Q: The target is a bacterial agmatinase: MISGYLLLVGHYIGIKGPLNSADDLDYAKEQGIELVTYARWKAEGFAPIQAVLDRIGSDGVYLSYDIDCIDPVFAPGTGTPSVGGFTSAEALELLRGLKGINLVGADVVEVMPERDVAGNTALLAAHIVFEIMALDAATL

The starting design is a 78-residue minibinder: MKRRRFLPFLGLPIEFEVDSDDDDAIDRYIDKFLDGLEQMLREAERAQDRDGSDETRARIRVLRQVINQLREFKAARQ

Predicted starting complex, target first:
């Protein structure tokens, strides 16, 4: 199982949960979708992400953050937990690495409050929202 | 059934999707979300007391704006 990934398609950046199979990777490649897996990000750092951001340039970007990309130890409040996903520290670090994008909108999705434990997912989501706002250069 | 909520951040249309039909669970989630932001603000205020940097001042300003906007959003739900 591929744990967590960054999906870049045109003007859309999705931070998503794990891919289920190698067939999903083949489909993404066939459709021209750039995937930066968790394993690739850990091995190569931000270089592959930065290369895509440089190609996007100043074009407007919509950012979608799927909370289920984060290991349920850190973010239990989701309907589709991803064991082996991002740690909370990695989830925030990945966002900071998107510094410089022309952000025109964003969402944080897949939160299920009934599944949360001690408010841990809510707390992490607050940090995620703050980091998304920090991507907007006008606010910092 | 999923509920979509808009969280107004500094002029950006940011959506916060919560998968719940229990308004009390959603409200408790928003309260805990606010607690997190307020904790970040208190930490930044303590850092300001120690060094007073421009970065710390900017963080405080952003945190106050976000907290105020979310409080207004929560008030409008009632």
């Amino acid at each position: 199982m591929i744990s967590g990934y960054l999906l870049l398609v045109g003007h859309y950046i999705g931070i998503k949960g794990p891919l289920n199979s190698a067939d999903d990777l083949d489909y993404a490649k066939e459709q021209g979708i750039e995937l930066v897996t968790y394993a690739r990000w850990k091995a190569e750092g931000f270089a592959p992400i930065q290369a895509v951001l440089d190609r996007i340039g100043s074009d407007g970007v919509y950012l979608s953050y799927d909370i289920d990309c984060i290991d349920p130890v850190f973010a239990p409040g989701t309907g589709t937990p991803s064991v082996g996903g991002f740690t909370s520290a990695e989830a925030l670090e990945l966002l900071r690495g998107l510094k410089g994008i022309n952000l025109v909108g964003a969402d944080v999705v897949e939160v299920m409050p009934e599944r949360d434990v001690a408010g841990n997912t809510a707390l992490l989501a607050a940090h995620i929202v703050f980091e998304i706002m920090a991507l907007d250069a006008a606010t910092l | 059934m999923k509920r979509r909520r808009f969280l107004p951040f500094l002029g950006l249309p940011i959506e916060f999707e919560v998968d719940s039909d229990d308004d009390d669970a959603i409200d408790r989630y928003i309260d805990k979300f606010l607690d997190g932001l307020e904790q970040m603000l208190r930490e930044a205020e303590r850092a300001q007391d120690r060094d007073g940097s421009d970065e710390t001042r900017a963080r405080i300003r952003v945190l106050r704006q976000v907290i105020n906007q979310l409080r207004e959003f929560k008030a409008a739900r009632q």

How does it sit on the target?

A: None of these binders has been made or assayed, so every structure and outcome is a prediction. The binder's first strand pairs with a target strand, and binder Glu15, Glu17 and Asp19 form backbone hydrogen bonds to target Ala106, Val108 and Val111. Binder Phe16, on that strand, and Phe33, Leu37 and Met40, on the first helix, cover a largely nonpolar target helix around Ala125, Ala126, Val129 and Phe130. The binder's second helix reaches target Phe130 and Met133. This design is the first baseline.

Q: What do R4K, V18W and F33V do in the first trial?

A: They are expected to reduce affinity greatly, so the baseline stays. In it, binder Arg4 grazes target Asp107 from a loop, Val18 on the strand meets target Pro113, and Phe33 covers the target helix. The variant cannot be placed reliably. Crowding by tryptophan or loss of the phenyl ring could be responsible.

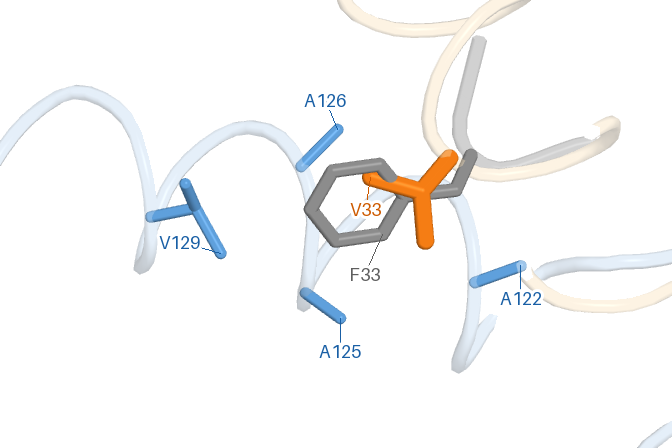
F33V beside target Ala125, Ala126 and Val129, with the old side chain gray, the new one orange and target residues blue. Here and below, any dashes link polar atoms that lie close in one sampled model; a bond that most other predictions lack is treated as absent in the text.

Q: What about F9R and E15R?

A: This variant is predicted to bind better and becomes the baseline. Binder Arg15 keeps the backbone hydrogen bonds, and Glu15's negative charge beside target Asp107 is gone. In the binder's loop, Arg9 gives up Phe9's packing against target Val129 and Met133. Relief of repulsion may outweigh that loss, though neither edit is tried alone.

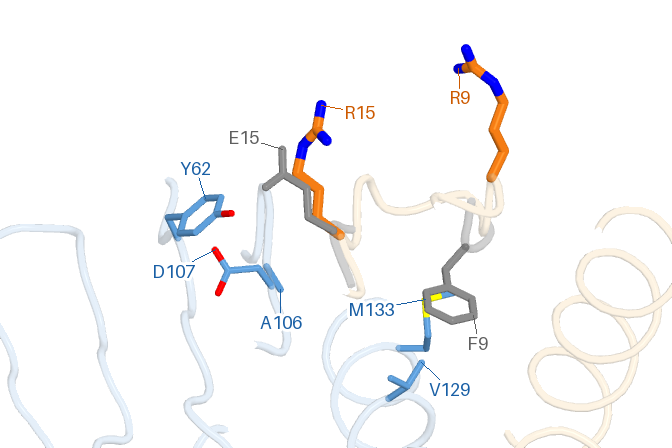
E15R and F9R with target Ala106, Asp107, Val129 and Met133.

Q: How do Y29R and L37H fare?

A: Predicted binding is far worse, and both are dropped. On the binder's first helix, Tyr29 lies against target Val111, Pro113 and Ala122, and Leu37 against target Ala126. No dependable pose emerges for the variant, so its contacts cannot show which edit is harmful.

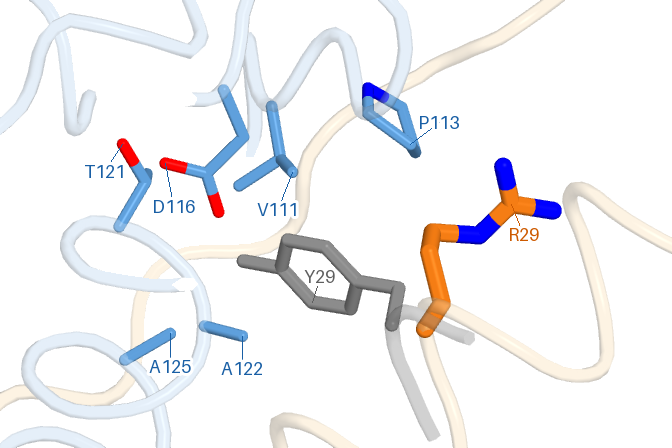
Y29R, laid onto the baseline pose, near target Val111, Pro113, Asp116 and Ala122.

Q: And F16W with M40R?

A: A large reduction in affinity is expected, leaving the baseline in place. Binder Phe16 fits among target Val108, Val111, Ala125 and Val129, while binder Met40 meets target Ala126, His127 and Phe130. The variant's placement is uncertain, but a larger ring or a partly buried charge could disrupt this packing.

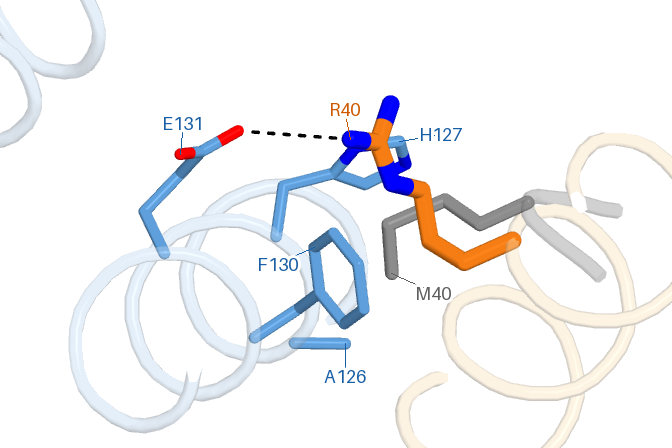
M40R with target Ala126, His127, Phe130 and Glu131.

Q: What follows from Y29E and V66M?

A: Together they are expected to enhance affinity greatly, and both carry forward. On the binder's second helix, Val66 touches only target Met133, whereas the longer Met66 also reaches target Val129 and Phe130. Binder Glu29 keeps the tyrosine's neighbours and adds target Asp116, despite their like charges. Binder Ile14 also gains packing on target Ala106 and Val129. Fuller nonpolar coverage is a plausible reason, but the credit belongs to the pair.

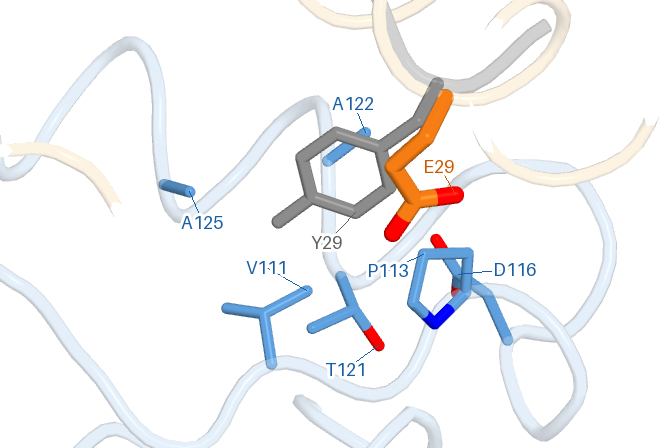
Y29E among target Val111, Pro113, Asp116 and Ala122.

Q: What happens with I26W and F33Y?

A: The design is predicted to bind much worse and is set aside. On the binder's first helix, Trp26 only brushes target Pro113, as isoleucine does, and Tyr33 still covers target Ala125, Ala126 and Val129. These contacts do not explain the drop, although burying a hydroxyl against nonpolar residues could be costly.

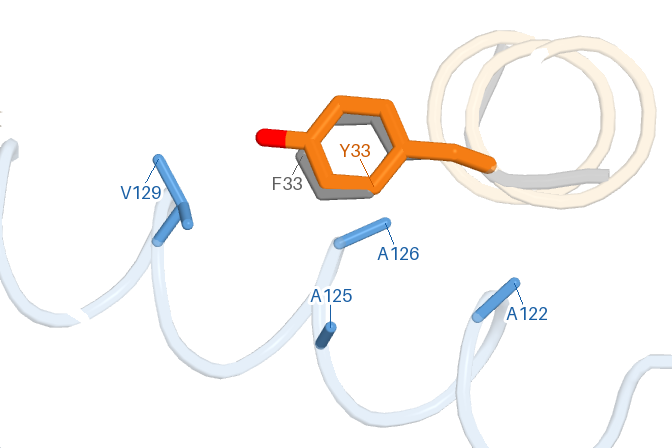
F33Y with target Ala122, Ala125, Ala126 and Val129.

Q: How about L7F and D19L?

A: Predicted affinity is about the same, so neither loop edit is kept. Binder Phe7 loses leucine's faint contact with target Val129. Binder Leu19 retains the backbone bond to target Val111 and adds packing on target Met112, and binder Arg15 forms a salt bridge with target Asp107, all without net benefit.

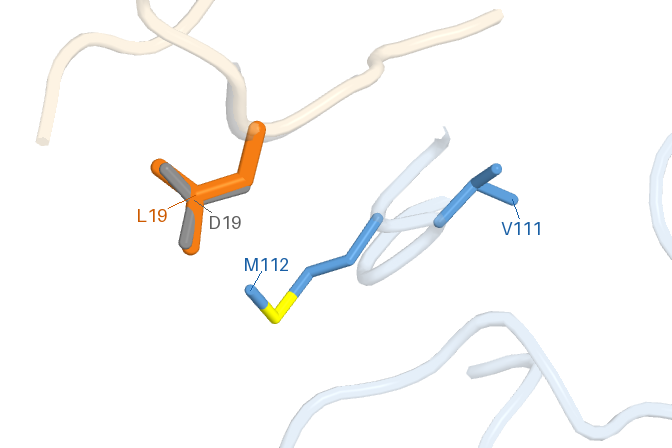
D19L beside target Val111 and Met112.

Q: And L7F combined with P13T and A25E?

A: That combination is expected to reduce affinity, and the baseline holds. Binder Thr13 keeps a backbone bond to target Ala106 but loses proline's packing on target Val104 and Gly105. On the binder's first helix, Glu25 keeps alanine's contact with target Glu114 but not Pro113. Binder Phe7 only skims target Met133, and binder Ser20 loses its hydrogen bond to target Glu114. These small losses may add up.

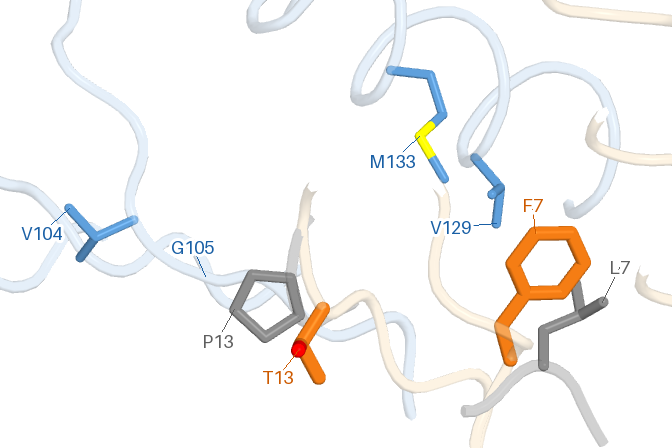
P13T and L7F with target Val104, Gly105, Val129 and Met133.

Q: What do L12Q and V18W give?

A: They give far worse predicted binding and are discarded. Binder Leu12 rests on target Leu103, Gly105, Met133 and Asp136, and binder Val18 on target Val111 and Pro113. As in the earlier trial containing V18W, the variant has no trustworthy pose. Tryptophan may be too bulky there, though it is never tried alone.

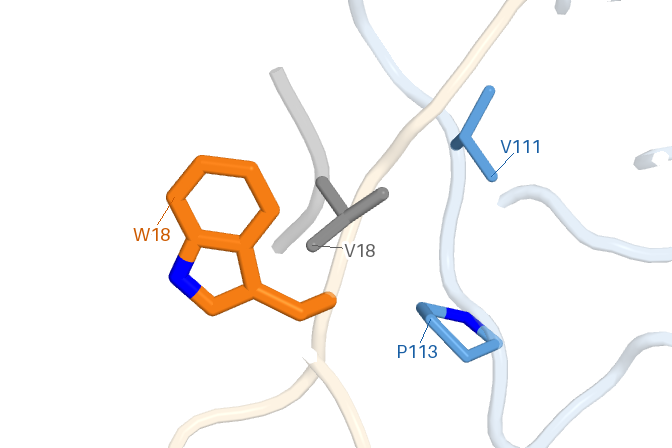
V18W, laid onto the baseline pose, beside target Val111 and Pro113.

Q: What about L12R and D19E?

A: Little change in affinity is expected, and the baseline remains. Binder Arg12 trades leucine's packing for glancing contacts with target Met133 and Asp136, suggesting that this packing is dispensable. Binder Glu19 keeps the backbone bond to target Val111 while bringing its charge near target Glu110.

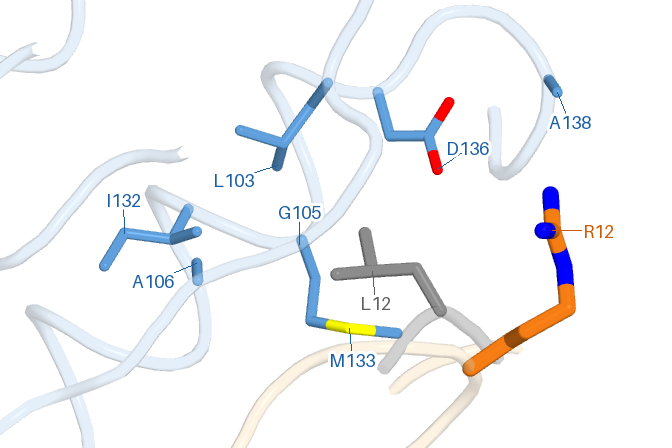
L12R with target Leu103, Gly105, Met133 and Asp136.

Q: How does the trial of I14V, V18M and E29D turn out?

A: It is predicted to bind better, and all three edits enter the baseline. On the binder's strand, Val14 keeps target Ala106 and Ile132 and exchanges Val129 for Met133, while Met18 keeps target Val111 and Pro113. The shorter binder Asp29 loses target Val111 but stays near Asp116, and binder Lys32 gains target Leu123. The side chains may fit together more comfortably, but no single edit can be credited.

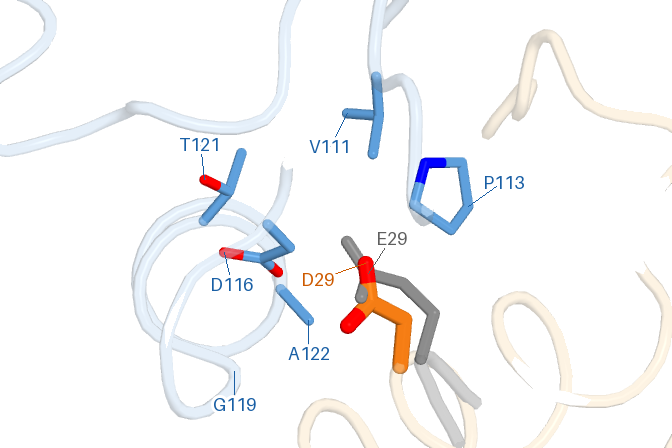
E29D with target Val111, Pro113, Asp116 and Ala122.

Q: What is the effect of P8E, A25L and F33V?

A: They are expected to reduce affinity and are not kept. Binder position 8 makes no lasting target contact either way, and Leu25 keeps alanine's partners. Binder Val33 touches target Ala122 and Ala126 but no longer Ala125 or Val129, and binder Phe16 loses target Val108 and Val111. The smaller side chain at 33 may leave the central patch underfilled.

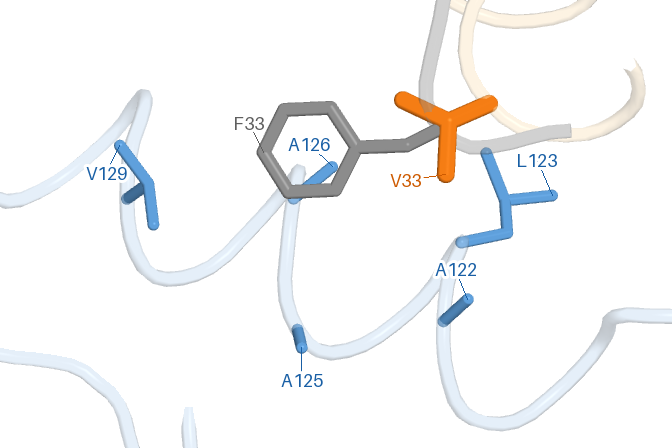
F33V with target Ala122, Ala125, Ala126 and Val129.

Q: And D23E with A25E?

A: Binding is predicted to stay about level, so the baseline is unchanged. Binder position 23 has no stable target contact with either acid. Binder Glu25 lies against target Pro113 and Glu114 just as alanine does, so the site appears to have room for it.

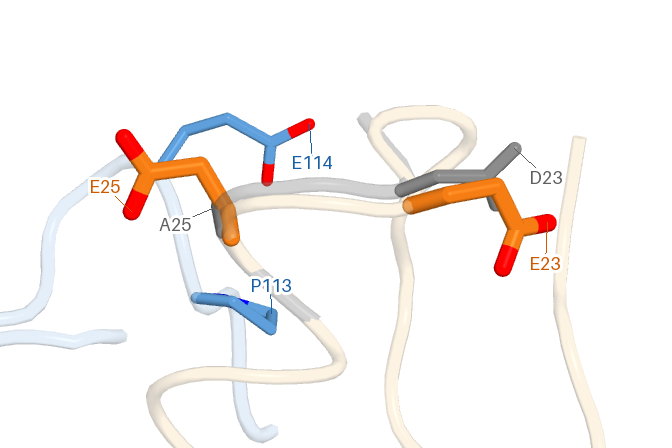
A25E and D23E with target Pro113 and Glu114.

Q: What comes of D22N, K32R and A58P?

A: Expected affinity hardly moves, and none is adopted. Binder Asn22 removes a like charge near target Glu114 while keeping the contact. Binder Arg32 follows lysine along target Gly119, Ala122 and Leu123, and binder Pro58, on the second helix, meets target Leu140 as alanine does. The preserved packing fits the result.

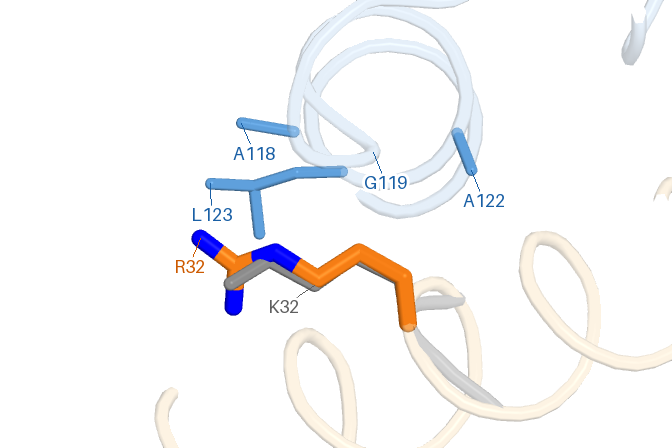
K32R beside target Ala118, Gly119, Ala122 and Leu123.

Q: How do L7E, D19E and A58T compare?

A: The variant is predicted to bind about as well as the baseline, which stays. Binder position 7 has no persistent target contact before or after. Binder Glu19 keeps both the bond to target Val111 and the like charge near target Glu110. Binder Thr58 leaves target Leu140 and only grazes Ala137, suggesting that this edge contributes little.

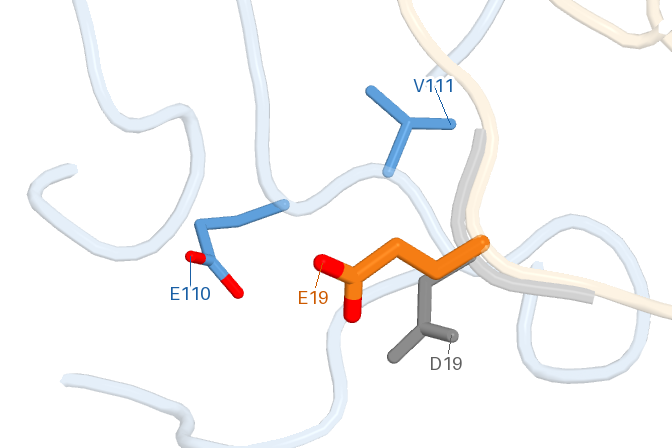
D19E beside target Glu110 and Val111.

Q: What about D19L with K32F?

A: These edits are expected to reduce affinity sharply and are dropped. Binder Phe32 lies against target Val111, Pro113, Asp116, Thr121 and Ala122, giving up lysine's contacts with target Gly119 and Leu123. The binder shifts, its Leu19 lacks the backbone bond to target Val111, and its Phe16 loses target Val111 and Ala125. Since D19L appears in an earlier neutral trial, K32F is the likelier cause.

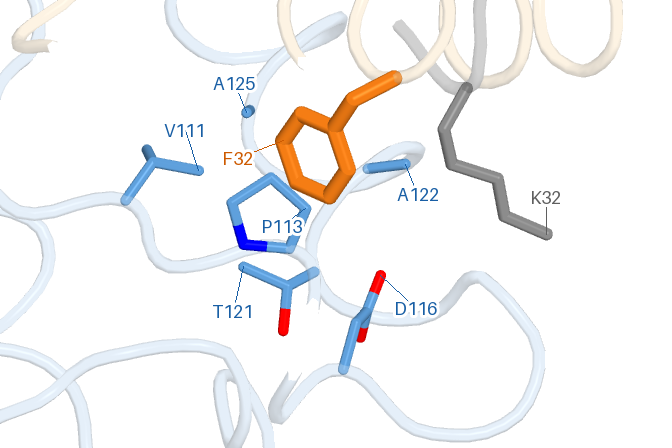
K32F, with the old binder laid onto the new pose, near target Val111, Pro113, Asp116 and Ala122.

Q: And S20G with K32F?

A: Much worse binding is predicted here too, so the baseline stands. Binder Gly20 loses serine's packing on target Pro113 and hydrogen bond to target Glu114. Binder Phe32 takes the same site as in the previous trial, the binder again moves, and its Arg15 loses the backbone bond to target Val108. The ring may draw the binder out of alignment, though neither trial isolates it.

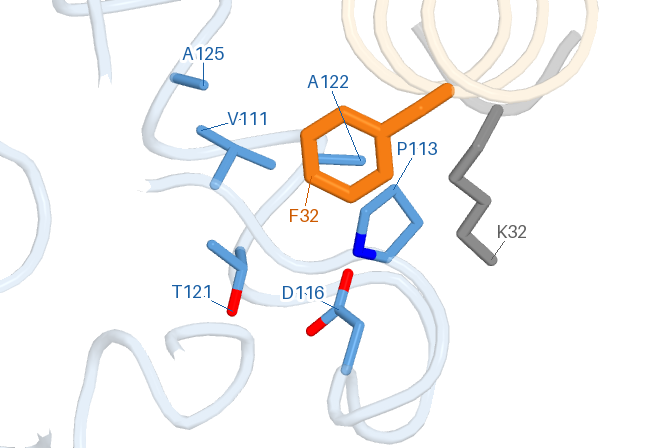
K32F, with the old binder laid onto the new pose, among target Val111, Pro113, Thr121 and Ala125.

Q: Which design is best overall?

A: The one carrying F9R, I14V, E15R, V18M, Y29D and V66M, which is predicted to bind far better than the start and has a confidently modelled interface.

Its sequence is: MKRRRFLPRLGLPVRFEMDSDDDDAIDRDIDKFLDGLEQMLREAERAQDRDGSDETRARIRVLRQMINQLREFKAARQ

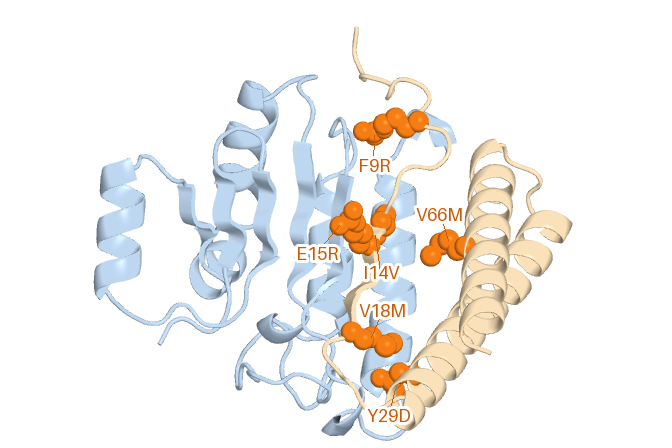
The whole final complex, with the target pale blue, the binder pale orange and side chains that differ from the start as orange spheres.

Q: What does this target want from a binder?

A: The predictions favor backbone pairing from binder positions 15, 17 and 19 to target Ala106, Val108 and Val111, alongside nonpolar cover for the target helix. On the binder, that means phenylalanine at 16 and 33, aliphatic side chains at 14 and 37, and flexible methionine at 18, 40 and 66. Around this core they favor arginine over glutamate at 15, a hydrogen-bonding serine at 20, an acid at 29 despite nearby target Asp116, and lysine or arginine at 32. Binder positions 7, 12, 19 and 58 appear more forgiving.

The predictions argue against tryptophan at 16 or 18, valine or tyrosine at 33, phenylalanine at 32, arginine at 29 or 40, and histidine at 37. Because every trial combines edits, each of these preferences is an inference.